Student: What is the target, and where does the binder sit?

Tutor: It is a lipocalin family protein, or possibly one domain of it, from a Gemmatimonadota bacterium. The site combines hydrophobic helix and strand surfaces with several acidic residues. Every structure and binding outcome here is computed, not measured.

Student: The target sequence is: MNRTTLAVLLLATGLIGCEEVISPTDPEQPEPPATDDQVPASLVGTWQYTGNNFLEVIIGNLGEYLSGEGVADSTVAEIVQESITDEVVTTRMVLSADGSYTDLEGNSGTWKAVSDRITLTFQGDIPVTMRYEISTDRLTLITSVASITQALTPEQGDAELAAIAALLLKGLDDLRVYFVRVET

The starting binder, a three-helix miniprotein of 64 residues, is: MGLFIGIIQVFIEIVLVFKERKDKEEILESLERLVDLYRKRYGENKVYKILLKIYEKVKDYVNR

Modelled complex:
Amino acid sequence: MNRTTLAVLLLATGLIGCEEVISPTDPEQPEPPATDDQVPASLVGTWQYTGNNFLEVIIGNLGEYLSGEGVADSTVAEIVQESITDEVVTTRMVLSADGSYTDLEGNSGTWKAVSDRITLTFQGDIPVTMRYEISTDRLTLITSVASITQALTPEQGDAELAAIAALLLKGLDDLRVYFVRVET
Amino acid sequence: MGLFIGIIQVFIEIVLVFKERKDKEEILESLERLVDLYRKRYGENKVYKILLKIYEKVKDYVNR
Repeated sequence: MNRTTLAVLLLATGLIGCEEVISPTDPEQPEPPATDDQVPASLVGTWQYTGNNFLEVIIGNLGEYLSGEGVADSTVAEIVQESITDEVVTTRMVLSADGSYTDLEGNSGTWKAVSDRITLTFQGDIPVTMRYEISTDRLTLITSVASITQALTPEQGDAELAAIAALLLKGLDDLRVYFVRVET
Repeated sequence: MGLFIGIIQVFIEIVLVFKERKDKEEILESLERLVDLYRKRYGENKVYKILLKIYEKVKDYVNR
């Protein structure tokens, strides 16, 4: 069924989060005693997006694919670039001391960090762990192509989604998102 | 980071629409349904707005 692929993909995007998976093993379980503070003070704050290393590459790869399908390639990158620009430049991420996270667009969740790894969980989503690098006023979130591909294609048997992800992510090793700390 | 994962997901959906269809009308209908599904599922968030803008510009391009 041709429409079955679309329905399956939408279910696979459940990692973005339709289910209150918040499964029976929910967050009410006590944390193991543990580890360092899982909300290091250095990460607490409001972080304004300033750039990334991957969207231009992915947009280009999409444009190459669409050009092969008969859409004029001269307009594809422009269409996509224009459609994205206003929406991403206003992105902020608020990491709160209580372990909560918001992006100021109504999305919320939790965060924790251990060593150089941060885990973000959107409400209803599977946790995403990525590396971070931080200075006093700058933060970089870093993930690998392999990690992103796995998150986008959680079912092992979904070879078509994996091939499409590989096509779009061609030429990248890691994905970096850059932030600057804002205000007092 | 959720926003950027959502953007990549939208790109995967667009590739799927074009991969399985050759007729411009079928492509536009599929994109329109995708926009509606994202609106219903996520509301009018940034990912939806990006997808909507892409759909409208593709529609304009196809109808020239």

Binder V15 touches target Y65 and I164, and binder K49 touches target E87. Is predicted binding weaker or stronger with V15→A + K49→R?

Tutor: Stronger, so this candidate becomes the baseline. A15 keeps Y65, while R49 forms salt bridges with target E87 and E105. Arginine's reach may suit that acidic patch, though either mutation could be responsible.

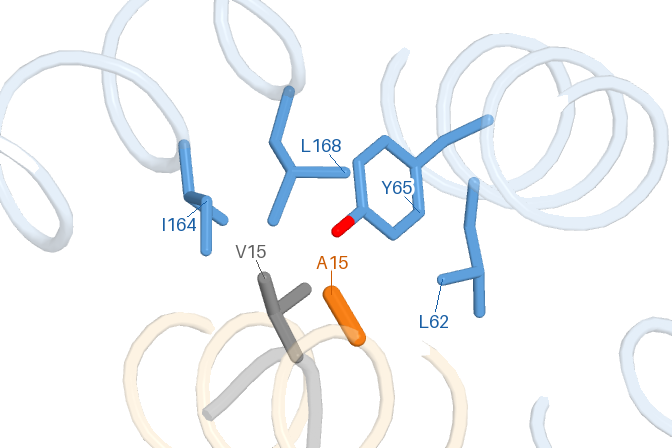
V15→A near target Y65 and I164, with the old side chain gray, the new one orange and target residues blue. Dashes in these pictures mark polar contacts in a single prediction; the description keeps to bonds found in a majority of the models.

Student: Binder I12 touches target L152, A165 and L168, and E20 lies near target E160. K57 and V58 touch target I79, with K57 also pairing with E82 and D86. Might I12→L + E20→Y + K57→Y + V58→W be expected to bind more poorly?

Tutor: Yes, much poorer binding is expected. Y20 hydrogen-bonds to E160 and L12 stays among hydrophobic partners, but the pose shifts. Losing the K57 salt bridges and adding a bulky tryptophan may both hurt.

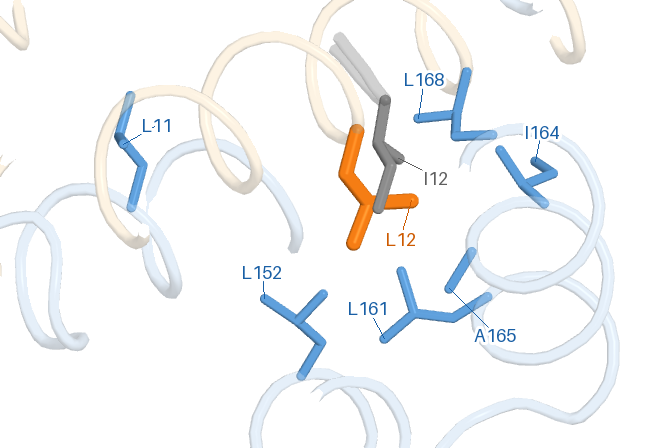
I12→L near target L152, A165 and L168.

Student: Binder L16 touches target E160, L161 and I164; K53 touches target S83 and pairs with E87. Estimate whether L16→H + K53→Y improves, impairs or maintains binding.

Tutor: It likely impairs it greatly. H16 keeps the same neighbours, but Y53 turns to target E78 and E82 in a shifted pose. The lost salt bridge is a plausible cost.

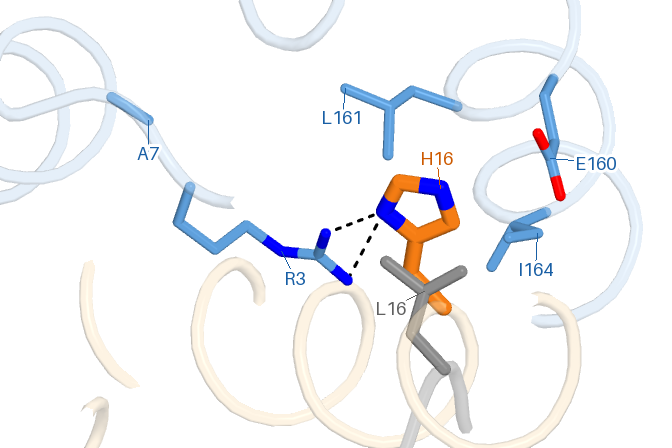
L16→H near target E160, L161 and I164.

Student: Binder L3 grazes target V88 and T91, and E13 touches target V8. Weaker or stronger with L3→K + E13→K?

Tutor: Predicted to be much weaker. K3 pairs with target E105, but the pose shifts and binder F18 loses target V76. A new salt bridge may not repay disturbed packing.

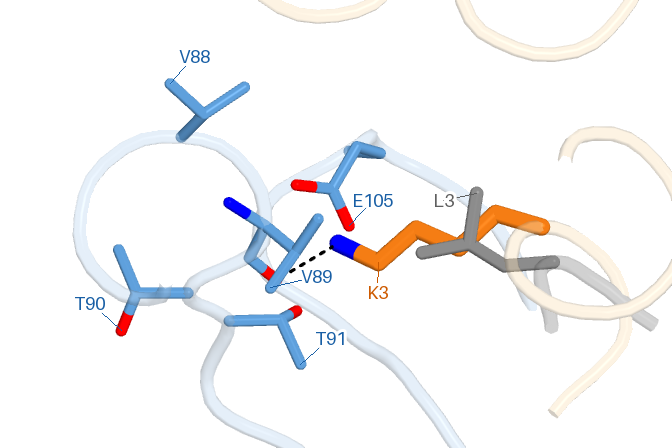
L3→K near target V88, T91 and E105.

Student: Binder G2 has no steady partner, I12 touches target L152, A165 and L168, A15 touches target Y65, and Y42 meets target A12 and I16. Might G2→A + I12→F + A15→E + Y42→K bind more poorly?

Tutor: Yes, the prediction is far poorer. F12 loses L168, and E15 sits against target L62, I164 and L168. Burying a charge there is probably costly, though it is not tested alone.

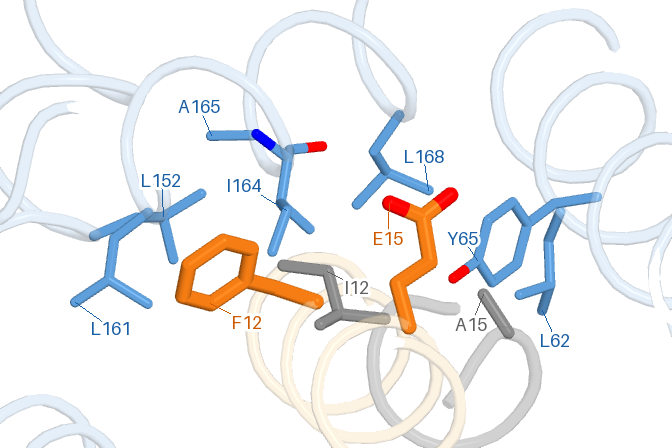
I12→F and A15→E near target L62, Y65, I164 and L168.

Student: Binder E13 touches target V8, R41 grazes target L9, and S30 and N45 have no steady partners. What is your estimate for E13→D + S30→A + R41→E + N45→S?

Tutor: It likely improves binding, and becomes the baseline. None of the new residues holds a steady contact, so the cause is unclear. Elsewhere, the backbones of binder A15 and E20 gain hydrogen bonds to target Y65 and E69, respectively.

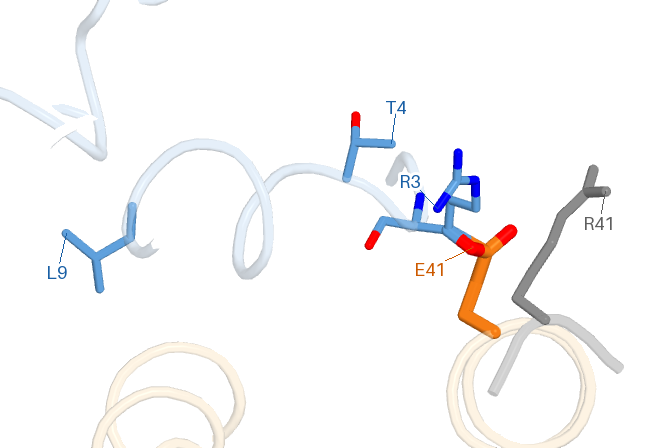
R41→E near target R3, T4 and L9.

Student: Binder G2 is still free, and L16 touches target E160 and I164. Weaker or stronger with G2→L + L16→K?

Tutor: Weaker, by prediction. L2 reaches target F122, but K16 lies against L161 and I164 without pairing with E160, and both recently gained hydrogen bonds disappear. That surface may prefer a nonpolar neighbour.

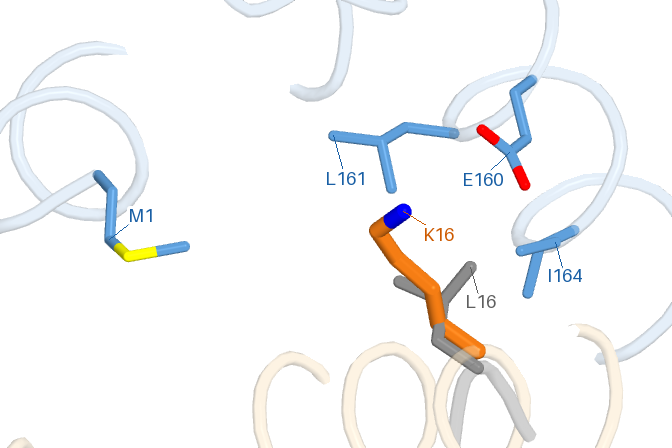
L16→K near target E160, L161 and I164.

Student: Binder Q9 touches target T5, and F11 touches target L55, I58, I59, L62, V80 and I84. Might Q9→R + F11→V bind more poorly?

Tutor: No, it should bind better, and it is the new baseline. R9 rests on target L152, and V11 meets I58, L62 and L168. Binder I8 and I14 pick up target I58 and V80, so the smaller valine may let the helix settle, although R9 could contribute too.

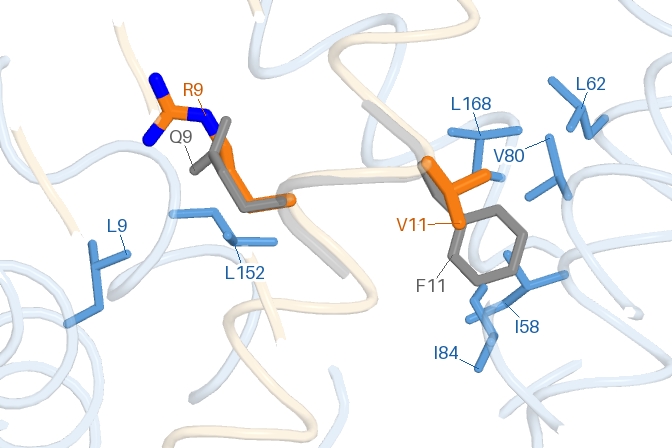
F11→V and Q9→R near target I58, L62, L152 and L168.

Student: Binder L37 has no steady partner, and K40 grazes target N2. Does L37→E + K40→R improve, impair or maintain binding?

Tutor: It likely maintains it, so the baseline stays. Neither new residue engages the target steadily, which probably explains the tolerance.

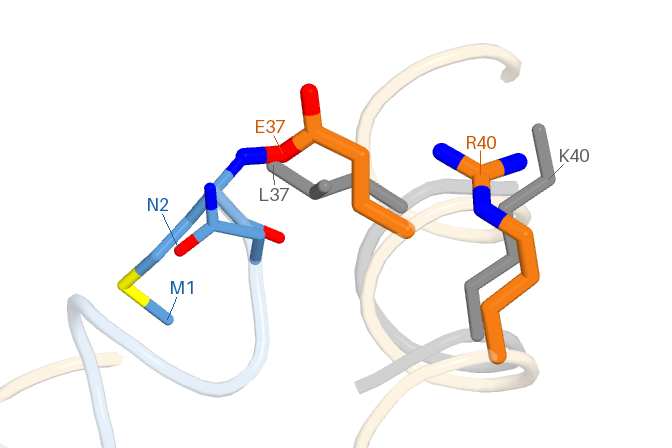
L37→E and K40→R near target M1 and N2.

Student: Binder A15 contacts target Y65, E41 grazes target N2 and T5, E44 is free, and K53 pairs with target E87. Weaker or stronger with A15→D + E41→P + E44→K + K53→R?

Tutor: Much weaker in the prediction, with no reliable placement from which to read contacts. Aspartate facing a hydrophobic surface and proline within a helix are both suspects.

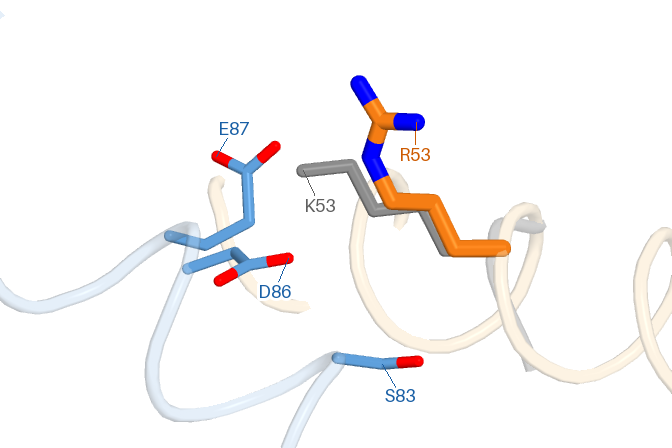
K53→R near target S83, D86 and E87, with the variant overlaid on the baseline's pose.

Student: Binder I5 touches target I148. K46 hydrogen-bonds to target T90 and the E87 backbone, and pairs with E105. Might I5→L + K46→T bind more poorly?

Tutor: Yes, far poorer binding is expected, in a different pose. L5 meets target V128, and T46 hydrogen-bonds only to E105. Short, neutral threonine probably cannot sustain lysine's network.

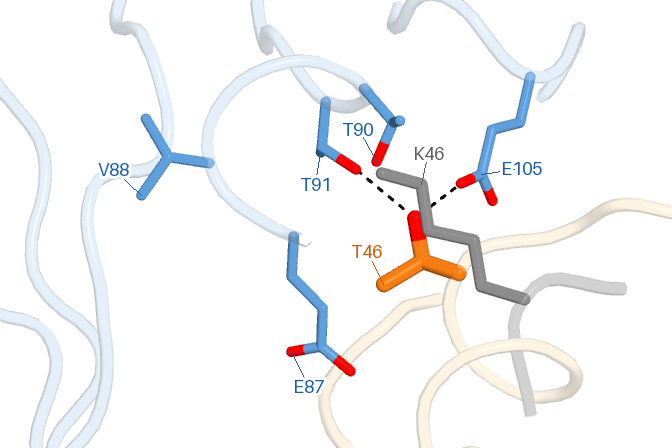
K46→T near target E87, T90 and E105.

Student: Binder F18 touches target L66, V71 and V76. L3 grazes target V88 and T91, K40 grazes target N2, and E44 is free. Your estimate for L3→H + F18→I + K40→R + E44→D?

Tutor: It likely impairs binding severely. H3 only brushes target E105, and I18 keeps just L66, suggesting that the aromatic ring is needed to span this patch.

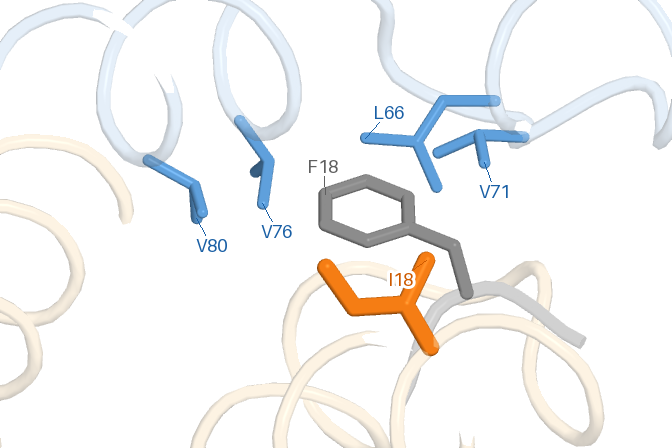
F18→I near target L66, V71 and V76.

Student: Binder I7 touches target I84, and E41 grazes target N2 and T5. Weaker or stronger with I7→N + E41→D?

Tutor: Predicted to be far weaker. N7 hydrogen-bonds to the target's V88 backbone, the pose shifts, and binder M1 loses target M130 and V177. A polar group probably suits this hydrophobic spot poorly.

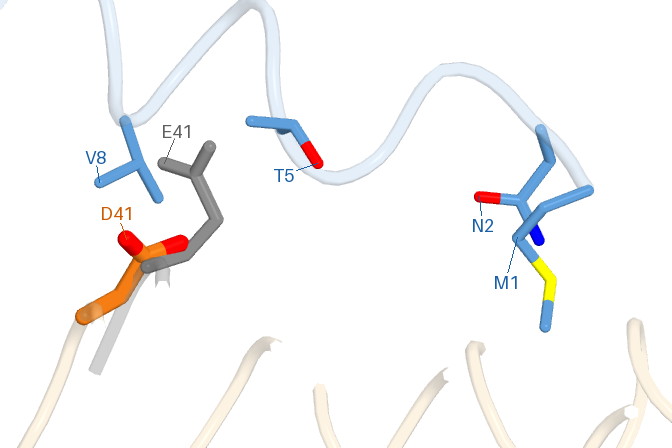
E41→D near target N2 and T5.

Student: Binder F18 covers target L66, V71 and V76, K19 pairs with target E160, E41 grazes target N2 and T5, and I54 touches target V80 and S83. Might F18→S + K19→R + E41→A + I54→F bind more poorly?

Tutor: Yes, it should bind much more poorly. R19 keeps the salt bridge and F54 finds target V76, I79 and V80, but S18 scarcely reaches L66 and the pose shifts. Again, the missing ring is a likely cause.

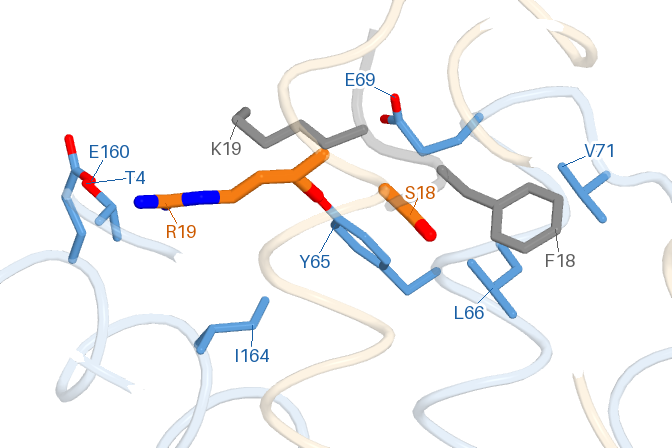
K19→R and F18→S near target L66, V71 and E160.

Student: Binder Y42 grazes target T5 and L9, and E44 is free. Does Y42→L + E44→W improve, impair or maintain binding?

Tutor: It likely maintains it, and is not carried forward. L42 only brushes target L15 and W44 finds no steady partner, so both positions seem peripheral.

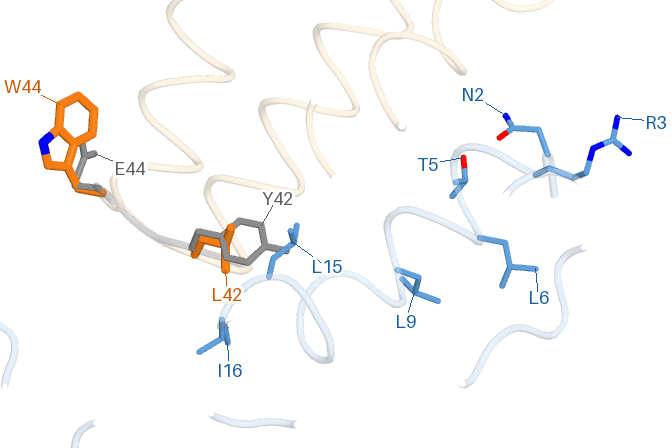
Y42→L and E44→W near target T5, L9 and L15.

Student: Binder L3 grazes target V88 and T91, and E44 remains free. Weaker or stronger with L3→F + E44→A?

Tutor: Neither, by prediction, so the baseline holds. F3 settles against V88, but extra packing at this edge apparently adds little.

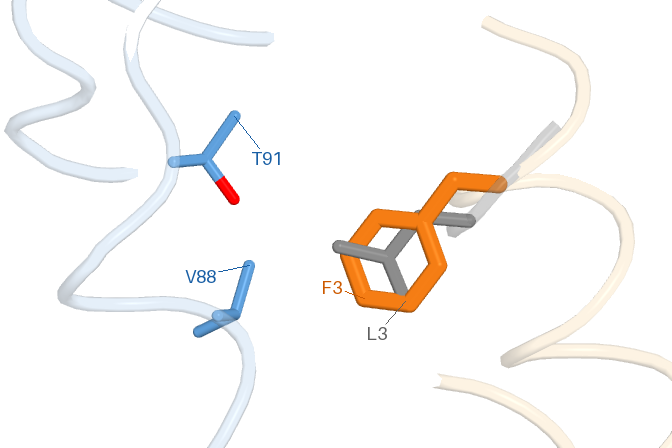
L3→F near target V88 and T91.

Student: Binder I50 touches target S83, I84 and E87, while E44 has no steady partner. Might E44→D + I50→D bind more poorly?

Tutor: Yes, much poorer binding is expected. D50 moves to target V88 in a shifted pose, and binder F4 loses target Y49 and V88. Since position 44 tolerates other changes, the likelier cause is an acid replacing hydrophobic packing beside E87.

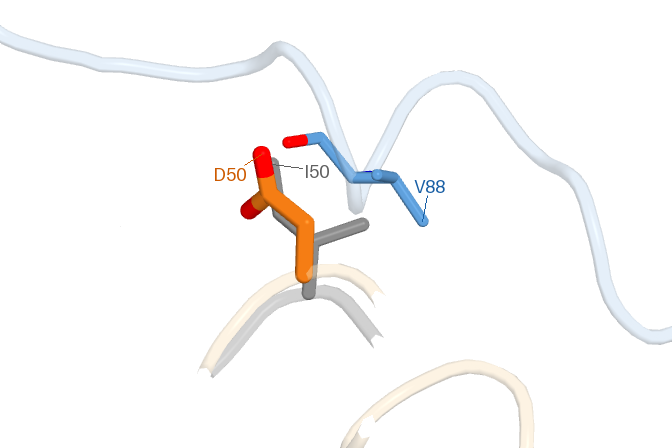
I50→D near target V88, with the old binder overlaid on the new pose.

Student: Which design is best overall?

Tutor: The one combining Q9→R + F11→V + E13→D + V15→A + S30→A + R41→E + N45→S + K49→R. It is predicted to bind far better than the start, with a confidently modelled interface.

Its sequence is: MGLFIGIIRVVIDIALVFKERKDKEEILEALERLVDLYRKEYGESKVYRILLKIYEKVKDYVNR

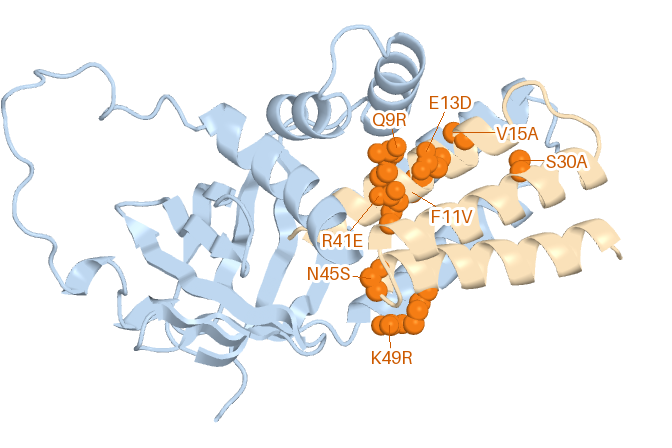
The final complex, with the target pale blue, the binder pale orange and side chains that differ from the start as orange spheres.

Student: What does this target want from a binder?

Tutor: The predictions favor a hydrophobic face on the first helix. Binder M1 and F4 reach the target's strands, I7 covers target I84, and I12 and L16 meet the surface around target L152 and I164. The best design has small nonpolar residues at 11 and 15 and an aromatic ring at 18.

On the third helix, they favor hydrophobic I50 and I54 flanked by positive K46, R49, K53 and K57, which pair with target E82, E87 and E105. The second helix's 37, 40 and 42 and the loop's 44 appear more permissive.

Because mutations come in groups, individual blame is inferred. Still, the predictions argue against polar or charged residues at binder positions 7, 15, 16 and 50, shrinking F18, and giving up the third helix's salt bridges.